The starting design was a helical minibinder of 93 residues, set against an endonuclease from Actinomycetota.

Target sequence: MAEILARDGAECIWCRRPIDVGLVEATTEHLVPRIKGGPSIIENEVAACRRCNGQRGHVTPAEWIDECERRGWEPNRTAVIAALRRLETAFAERGGMRRIRPYVASQLRRLTKHERKN

Starting binder sequence: SEIDRLEKQKPKTKKEALAKQAKIKKLVNKALNELLAKKAGMSEEDKKRLALIMDVLRDVIDFKEAGELTYEEFDREMIQIYRHAEKLIKKVQ

Predicted structure:
């Protein structure tokens, strides 16, 4: 957990509430869900508060970001994009589950649309 | 303090557990009502802190209503909320 918070900031990646021991508890969440083939490696792990972890379920990162924005939150899109790119690097360096590469590529394409239109 | 005495209580029956919970809820409500009465005079930092405490309270109530907390877990979360509210009360006095 400490490495994740140092990497991404001491906030829930989704709702941006500060991680505060005794008030807002952090969970380690798989960015690509395990049931969808997401590996148990730190590149696939983000900090989410208990509420966001429970409410997201197995929804894709892009779909959950859209829901967070609908709720009036400011999800950390930059950190999510960075995590997906680190997953691609990890797959290339270590080999791995080819089935989730299209998932990661699709999510990156969807999340980076705004940047390309500028 | 009353919150410290409540934390140490170990209810033996469901009736005693609900009575303890009700007392903790009263303390939380009292502390939050004091803060809400002073909200207009708070700094923006303190207003954000109050908003966070209120938001976490909503989470804890929702988890309990969903059956995701035991009586002990709920009380522990509520006591933590109370202590954060009391700390903020001291700061804004």
């Amino acid at each position: 957990m400490a490495e994740i918070l140092a990497r991404d900031g001491a906030e829930c990646i989704w709702c941006r509430r500060p991680i505060d021991v005794g008030l807002v508890e952090a969970t380690t969440e798989h960015l690509v869900p395990r049931i969808k083939g997401g590996p148990s490696i730190i590149e696939n792990e983000v900090a989410a508060c208990r509420r966001c972890n429970g409410q997201r379920g197995h929804v894709t990162p892009a779909e959950w970001i859209d829901e967070c924005e609908r709720r009036g939150w400011e999800p950390n899109r930059t950190a999510v994009i960075a995590a997906l790119r680190r997953l691609e690097t990890a797959f290339a360096e270590r080999g791995g589950m080819r089935r989730i590469r299209p998932y990661v590529a699709s999510q990156l394409r969807r999340l980076t649309k705004h940047e390309r239109k500028n | 303090s009353e919150i410290d005495r409540l934390e140490k209580q170990k209810p033996k029956t469901k009736k005693e557990a609900l009575a303890k919970q009700a007392k903790i809820k009263k303390l939380v409500n009292k502390a939050l009502n004091e803060l809400l009465a002073k909200k207009a005079g708070m700094s923006e930092e303190d207003k954000k802190r109050l908003a966070l405490i209120m938001d976490v309270l909503r989470d804890v109530i929702d988890f309990k209503e969903a059956g995701e907390l035991t009586y002990e877990e709920f009380d522990r979360e509520m006591i933590q909320i109370y202590r954060h509210a009391e700390k903020l009360i001291k700061k804004v006095q």

Every structure here was computed rather than measured, and each effect on binding reflects only how a predicted interface was judged.

The binder's third helix made most of the contacts. Its Asp55 and Asp59 each formed salt bridges with the target's Arg17 and Arg51, while its Arg49 paired with the target's Asp20. Binder Leu52 lay against the target's Arg17, Pro18, Leu23 and Val24, a loop stretch whose Leu23 also met binder Val56 and, from the fourth helix, His84. Binder Phe63 rested on Arg50 and Arg51 in a target helix, and the binder's loop residue Glu68 made a backbone hydrogen bond to Arg50. This design served as the current lead until a variant displaced it.

## Round 1: position 63

Leucine in place of the binder's Phe63 was predicted to destabilize the complex. The phenyl ring had covered the target's Arg50 and Arg51, whereas the leucine variant could not be placed reliably. Arginine's flat, charged end stacks well on aromatic rings, which leucine lacks.

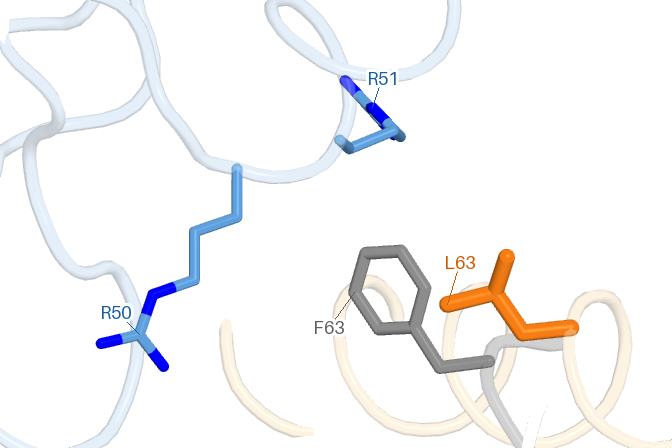
Leucine in place of Phe63 beside target Arg50 and Arg51, with the old side chain gray, the new one orange and the target's residues blue. These views use one predicted model apiece and draw its polar contacts as dashes; only those that persist from model to model count as bonds in the text.

## Round 2: positions 69 and 80

With methionine in place of Leu69 and proline in place of Gln80, the binder was predicted to bind more weakly. The original residues had only grazed the target's Arg50 and Gly22, respectively, and the variant's position was uncertain. Proline may have disturbed the fourth helix, though neither swap was tested alone.

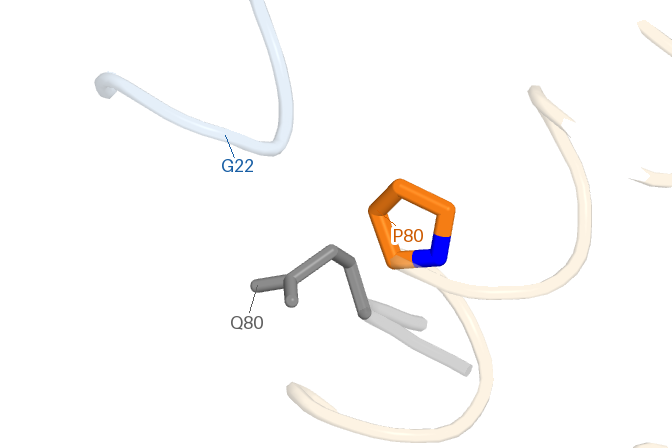
Proline in place of Gln80, near target Gly22.

## Round 3: positions 49 and 84

Glutamate in place of Arg49, together with asparagine in place of His84, came out far behind in the prediction. No dependable binding arrangement emerged. Glutamate could repel the target's Asp20, formerly a salt bridge partner, and asparagine offers less surface than histidine to the target's Leu23. Either could have contributed.

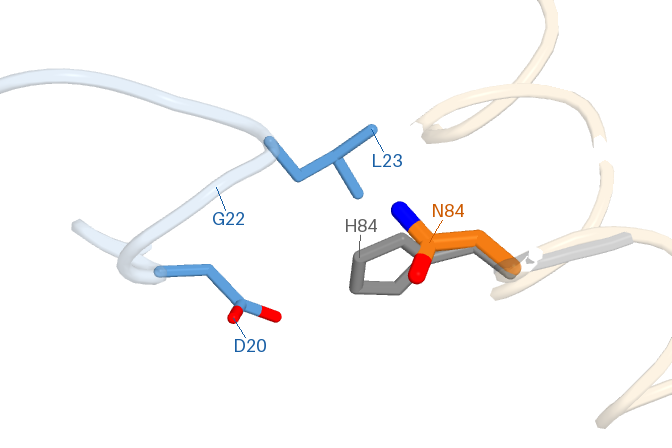
Asparagine in place of His84, overlaid on the earlier design's pose, with target Asp20, Gly22 and Leu23.

## Round 4: positions 63 and 80

Combining leucine in place of Phe63 with aspartate in place of Gln80 was computed to be unfavorable. The binder's placement was again unclear. Leucine alone had already cost ground, and aspartate, at a position on the fringe of the target's Gly22, did not rescue it.

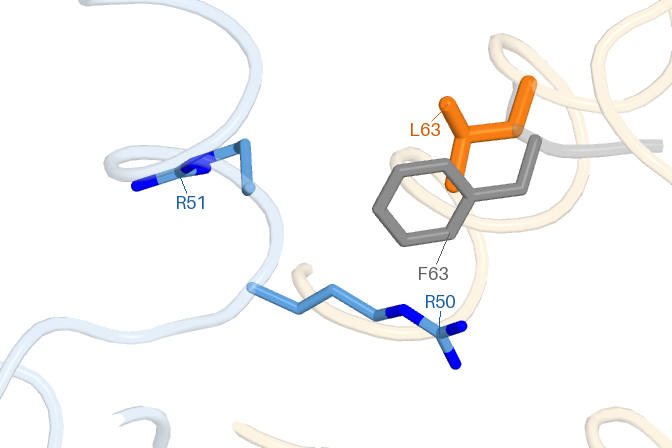
Leucine in place of Phe63, with target Arg50 and Arg51.

## Round 5: position 59

Tyrosine in place of Asp59 was predicted to be very harmful. The aspartate had bridged to the target's Arg17 and Arg51 and nestled against the latter; the variant had no clear footing. A bulky, neutral ring presumably could not replace a compact negative charge shared by two arginines.

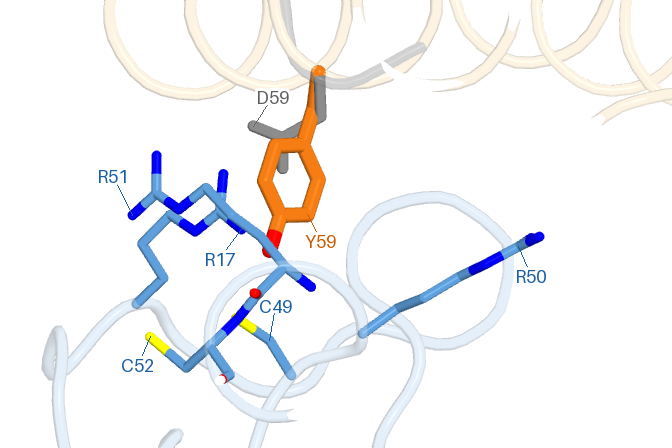
Tyrosine in place of Asp59, superimposed on the earlier pose, with target Arg17, Cys49, Arg50, Arg51 and Cys52.

## Round 6: position 63

The binder with methionine in place of Phe63 came out behind in the prediction, and its docking was doubtful. Like leucine, methionine is hydrophobic but has no ring, suggesting that greasiness alone did not satisfy the target's Arg50 and Arg51.

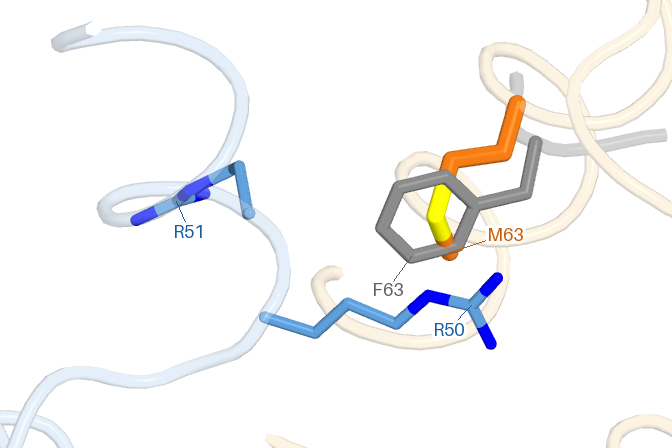
Methionine in place of Phe63, alongside target Arg50 and Arg51.

## Round 7: position 63

Tryptophan in place of Phe63 was predicted to stabilize the complex. It lay against the same target residues, Arg50 and Arg51. Its broader, electron-rich ring probably made a better partner for their positive charges, consistent with the leucine and methionine results. This variant became the current lead.

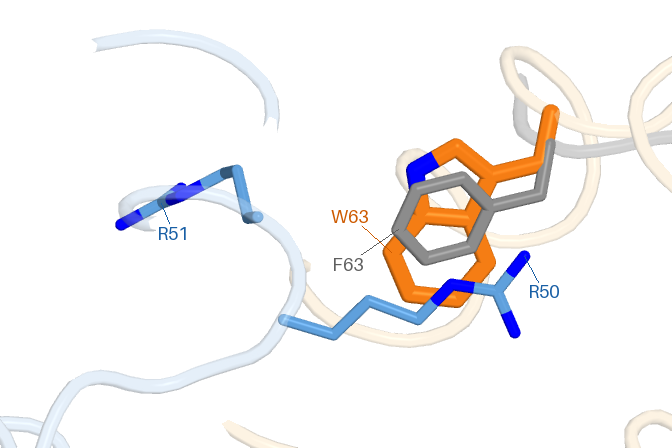
Tryptophan in place of Phe63, with target Arg50 and Arg51.

## Round 8: position 56

Leucine in place of Val56 was computed to be strongly unfavorable. Valine had sat against the target's Leu23, but the leucine variant found no convincing orientation. The longer side chain may have crowded a spot that valine already filled.

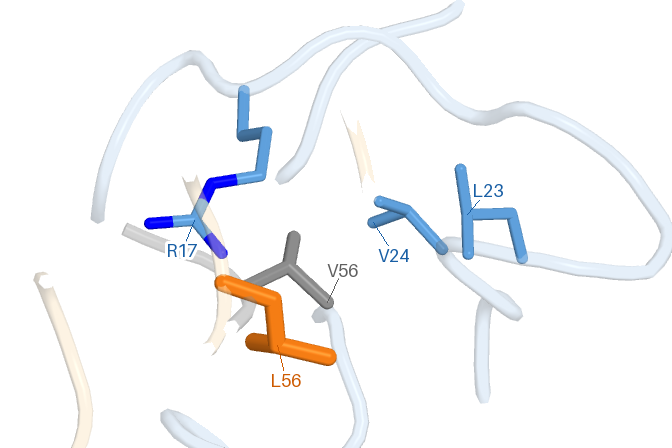
Leucine in place of Val56, near target Arg17, Leu23 and Val24.

## Round 9: position 84

With methionine in place of His84, the design was predicted to bind much more weakly. In the current lead, histidine leaned on the target's Gly22 and Leu23; without it, the complex was poorly defined. A flat, polar ring may have suited this loop edge better than a flexible hydrophobic chain.

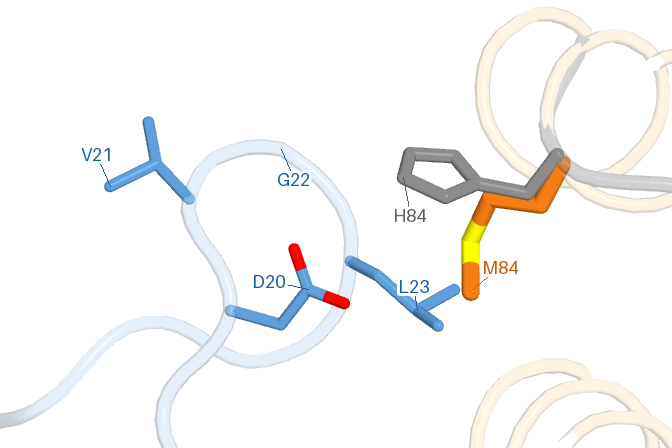
Methionine in place of His84, laid over the earlier pose, with target Asp20, Val21, Gly22 and Leu23.

## Round 10: position 77

Arginine in place of Glu77, on the fourth helix, was predicted to stabilize the complex greatly. The contacts did not explain this. Glutamate had had no consistent partner, the arginine sat near the like charge of the target's Arg50, and binder Leu52 lost its contact with target Val24. Removing a negative charge from the vicinity of the target's Glu25 might have helped. The swap joined Trp63 in the current lead.

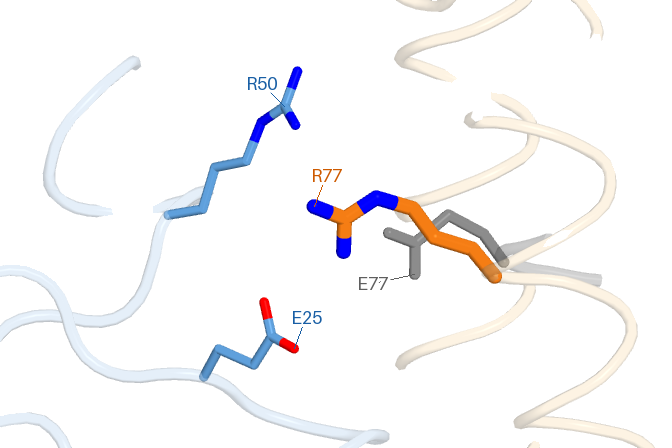
Arginine in place of Glu77, with target Glu25 and Arg50.

## Round 11: positions 62 and 76

Glycine in place of Asp62, paired with tyrosine in place of Arg76, came out ahead in the prediction. Neither old residue had engaged the target consistently, nor did the glycine, while the tyrosine just brushed the target's Gly22 and Glu25. Such light contact explained little, and credit could not be divided. Both swaps were carried forward.

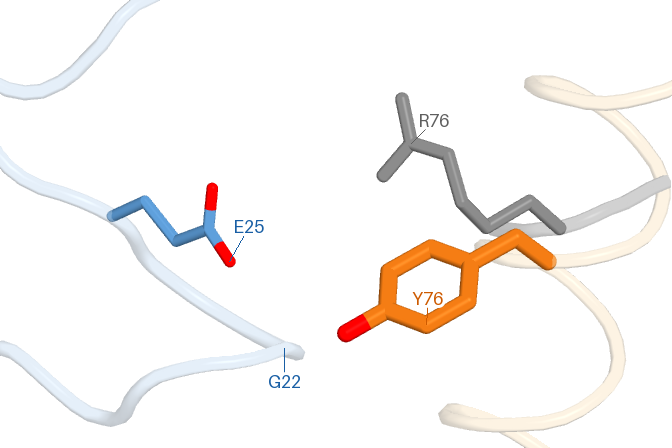
Tyrosine in place of Arg76, near target Gly22 and Glu25.

## Round 12: positions 49 and 73

Glutamine in place of both Arg49 and Glu73 was predicted to be helpful. Position 49 traded its salt bridge with the target's Asp20 for a glancing contact with Leu23, and position 73 still had no regular partner.

Elsewhere, binder Arg77 left the target's Arg50 and settled against Glu25, and binder His84 gained a hydrogen bond to the backbone of target Val21, although binder Gln80 no longer rested on Gly22. This rearrangement may have outweighed the lost salt bridge. Both glutamines entered the current lead, with their separate effects unknown.

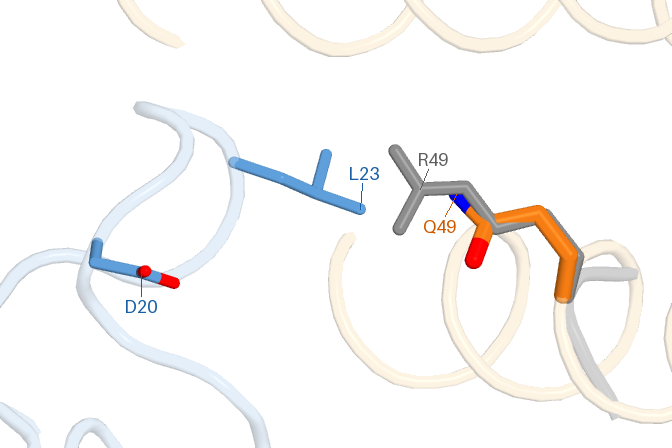
Glutamine in place of Arg49, with target Asp20 and Leu23.

## Round 13: positions 53 and 81

Valine in place of Ile53 and tryptophan in place of Ile81 were together predicted to destabilize the complex severely. Both isoleucines had only skimmed the target's Leu23, yet the variant lacked a trustworthy placement. Changing their sizes may have upset the fit between the binder's third and fourth helices.

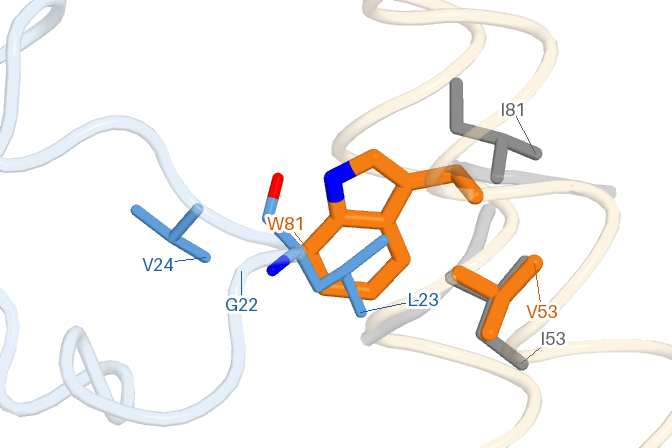
Tryptophan in place of Ile81 and valine in place of Ile53, overlaid on the earlier pose, with target Gly22, Leu23 and Val24.

## Round 14: position 53

Proline in place of Ile53 came out far behind in the prediction. It made fuller contact with the target's Leu23 than isoleucine had, but binder His84 lost its hydrogen bond to Val21. Proline cannot donate a helical backbone hydrogen bond, so strain in the third helix plausibly outweighed the added contact.

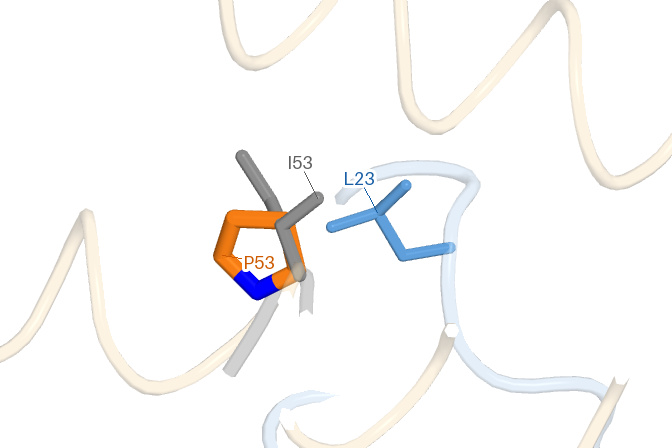
Proline in place of Ile53, beside target Leu23.

## Round 15: position 77

Alanine in place of Arg77 left a binder predicted to bind far more weakly. In the current lead, the arginine lay along the target's Glu25 and formed a salt bridge with it. Alanine could do neither, and its variant had no well-defined pose. With round 10, this suggested that arginine contributed something beyond removing glutamate's charge.

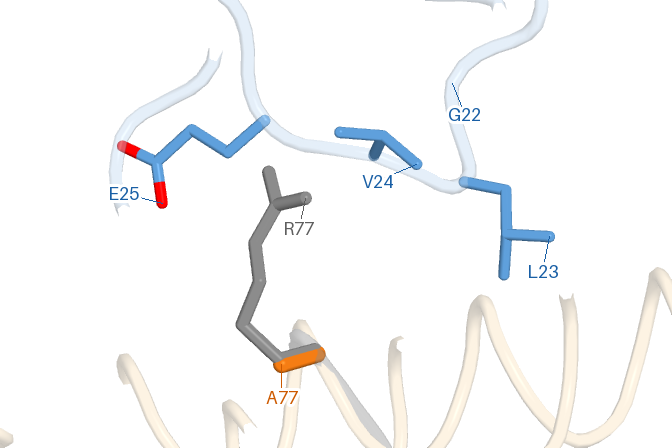
Alanine in place of Arg77, superimposed on the earlier pose, with target Gly22, Leu23, Val24 and Glu25.

## Round 16: positions 56 and 69

Threonine in place of Val56, with aspartate in place of Leu69, was computed to be unfavorable. Threonine kept the contact with the target's Leu23. Aspartate turned a marginal contact with the target's Arg50 into a salt bridge, and binder Glu68 exchanged its backbone hydrogen bond for a salt bridge to that same arginine.

Meanwhile, binder Arg77 stopped lying against Glu25 and again approached Arg50. That shift, or threonine's hydroxyl beside a hydrophobic leucine, may have cost more than the new charge pairs gave.

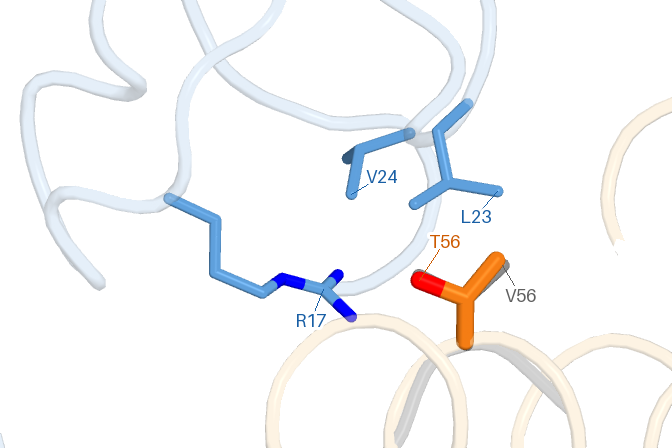
Threonine in place of Val56, with target Arg17, Leu23 and Val24.

## Round 17: position 81

Glutamate in place of Ile81 was predicted to be highly harmful. Isoleucine had made only slight contact with the target's Leu23, yet the variant could not be positioned with any assurance. A charge was probably unwelcome beside that leucine or against the binder's own core.

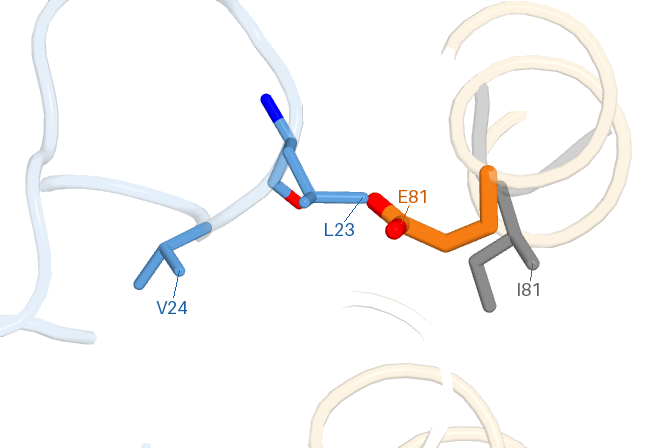
Glutamate in place of Ile81, laid over the earlier pose, with target Leu23 and Val24.

## Round 18: position 56

Methionine in place of Val56 was predicted to weaken binding sharply. Valine's fit against the target's Leu23 gave way to an unresolved arrangement. As with leucine, the likeliest reading was too little room for a longer side chain.

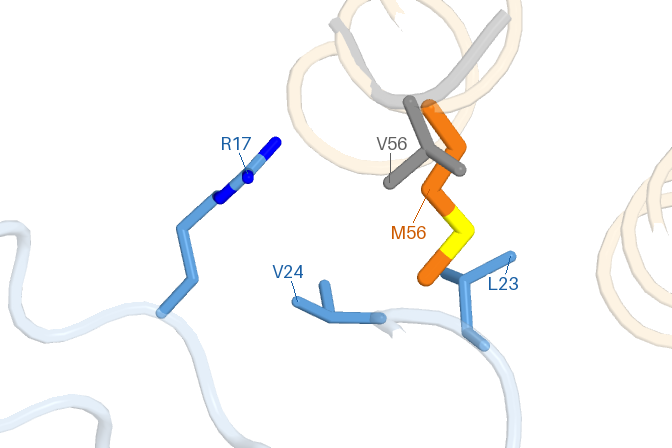
Methionine in place of Val56, near target Arg17, Leu23 and Val24.

## What the predictions favor

The best design was the lead from round 12, which carried Gln49, Gly62, Trp63, Gln73, Tyr76 and Arg77. Its interface was modelled with confidence, and it came out far ahead of the starting design in the prediction.

Final binder sequence: SEIDRLEKQKPKTKKEALAKQAKIKKLVNKALNELLAKKAGMSEEDKKQLALIMDVLRDVIGWKEAGELTYEQFDYRMIQIYRHAEKLIKKVQ

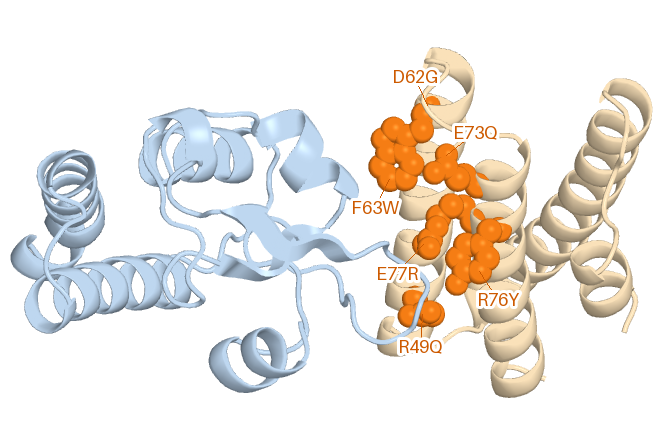
The whole final complex, with the target pale blue, the binder pale orange and the side chains that differ from the start as orange spheres.

Against the target's arginines, the predictions favor negative charge and an aromatic face. Binder Asp55 and Asp59 paired with Arg17 and Arg51, and tryptophan at 63 covered Arg50 and Arg51, with Glu68 adding a backbone hydrogen bond to Arg50. Along the target's loop, they favor close-fitting hydrophobic residues: Leu52 on Arg17, Pro18 and Leu23, and a compact valine at 56 on Leu23. From the fourth helix, they favor histidine at 84, reaching Leu23 and the Val21 backbone, and arginine at 77, facing Glu25. Leu52, Asp55 and Glu68 were never swapped, so their case rests on contacts alone.

The predictions argue against losing the charge at 59 or 77, losing the ring at 63 or 84, lengthening the side chain at 56, and placing proline at 53 or glutamate at 81. Salt bridges alone were a poor guide: the design that gave up the one to the target's Asp20 came out ahead in the prediction, while the design that added new ones to Arg50 came out behind.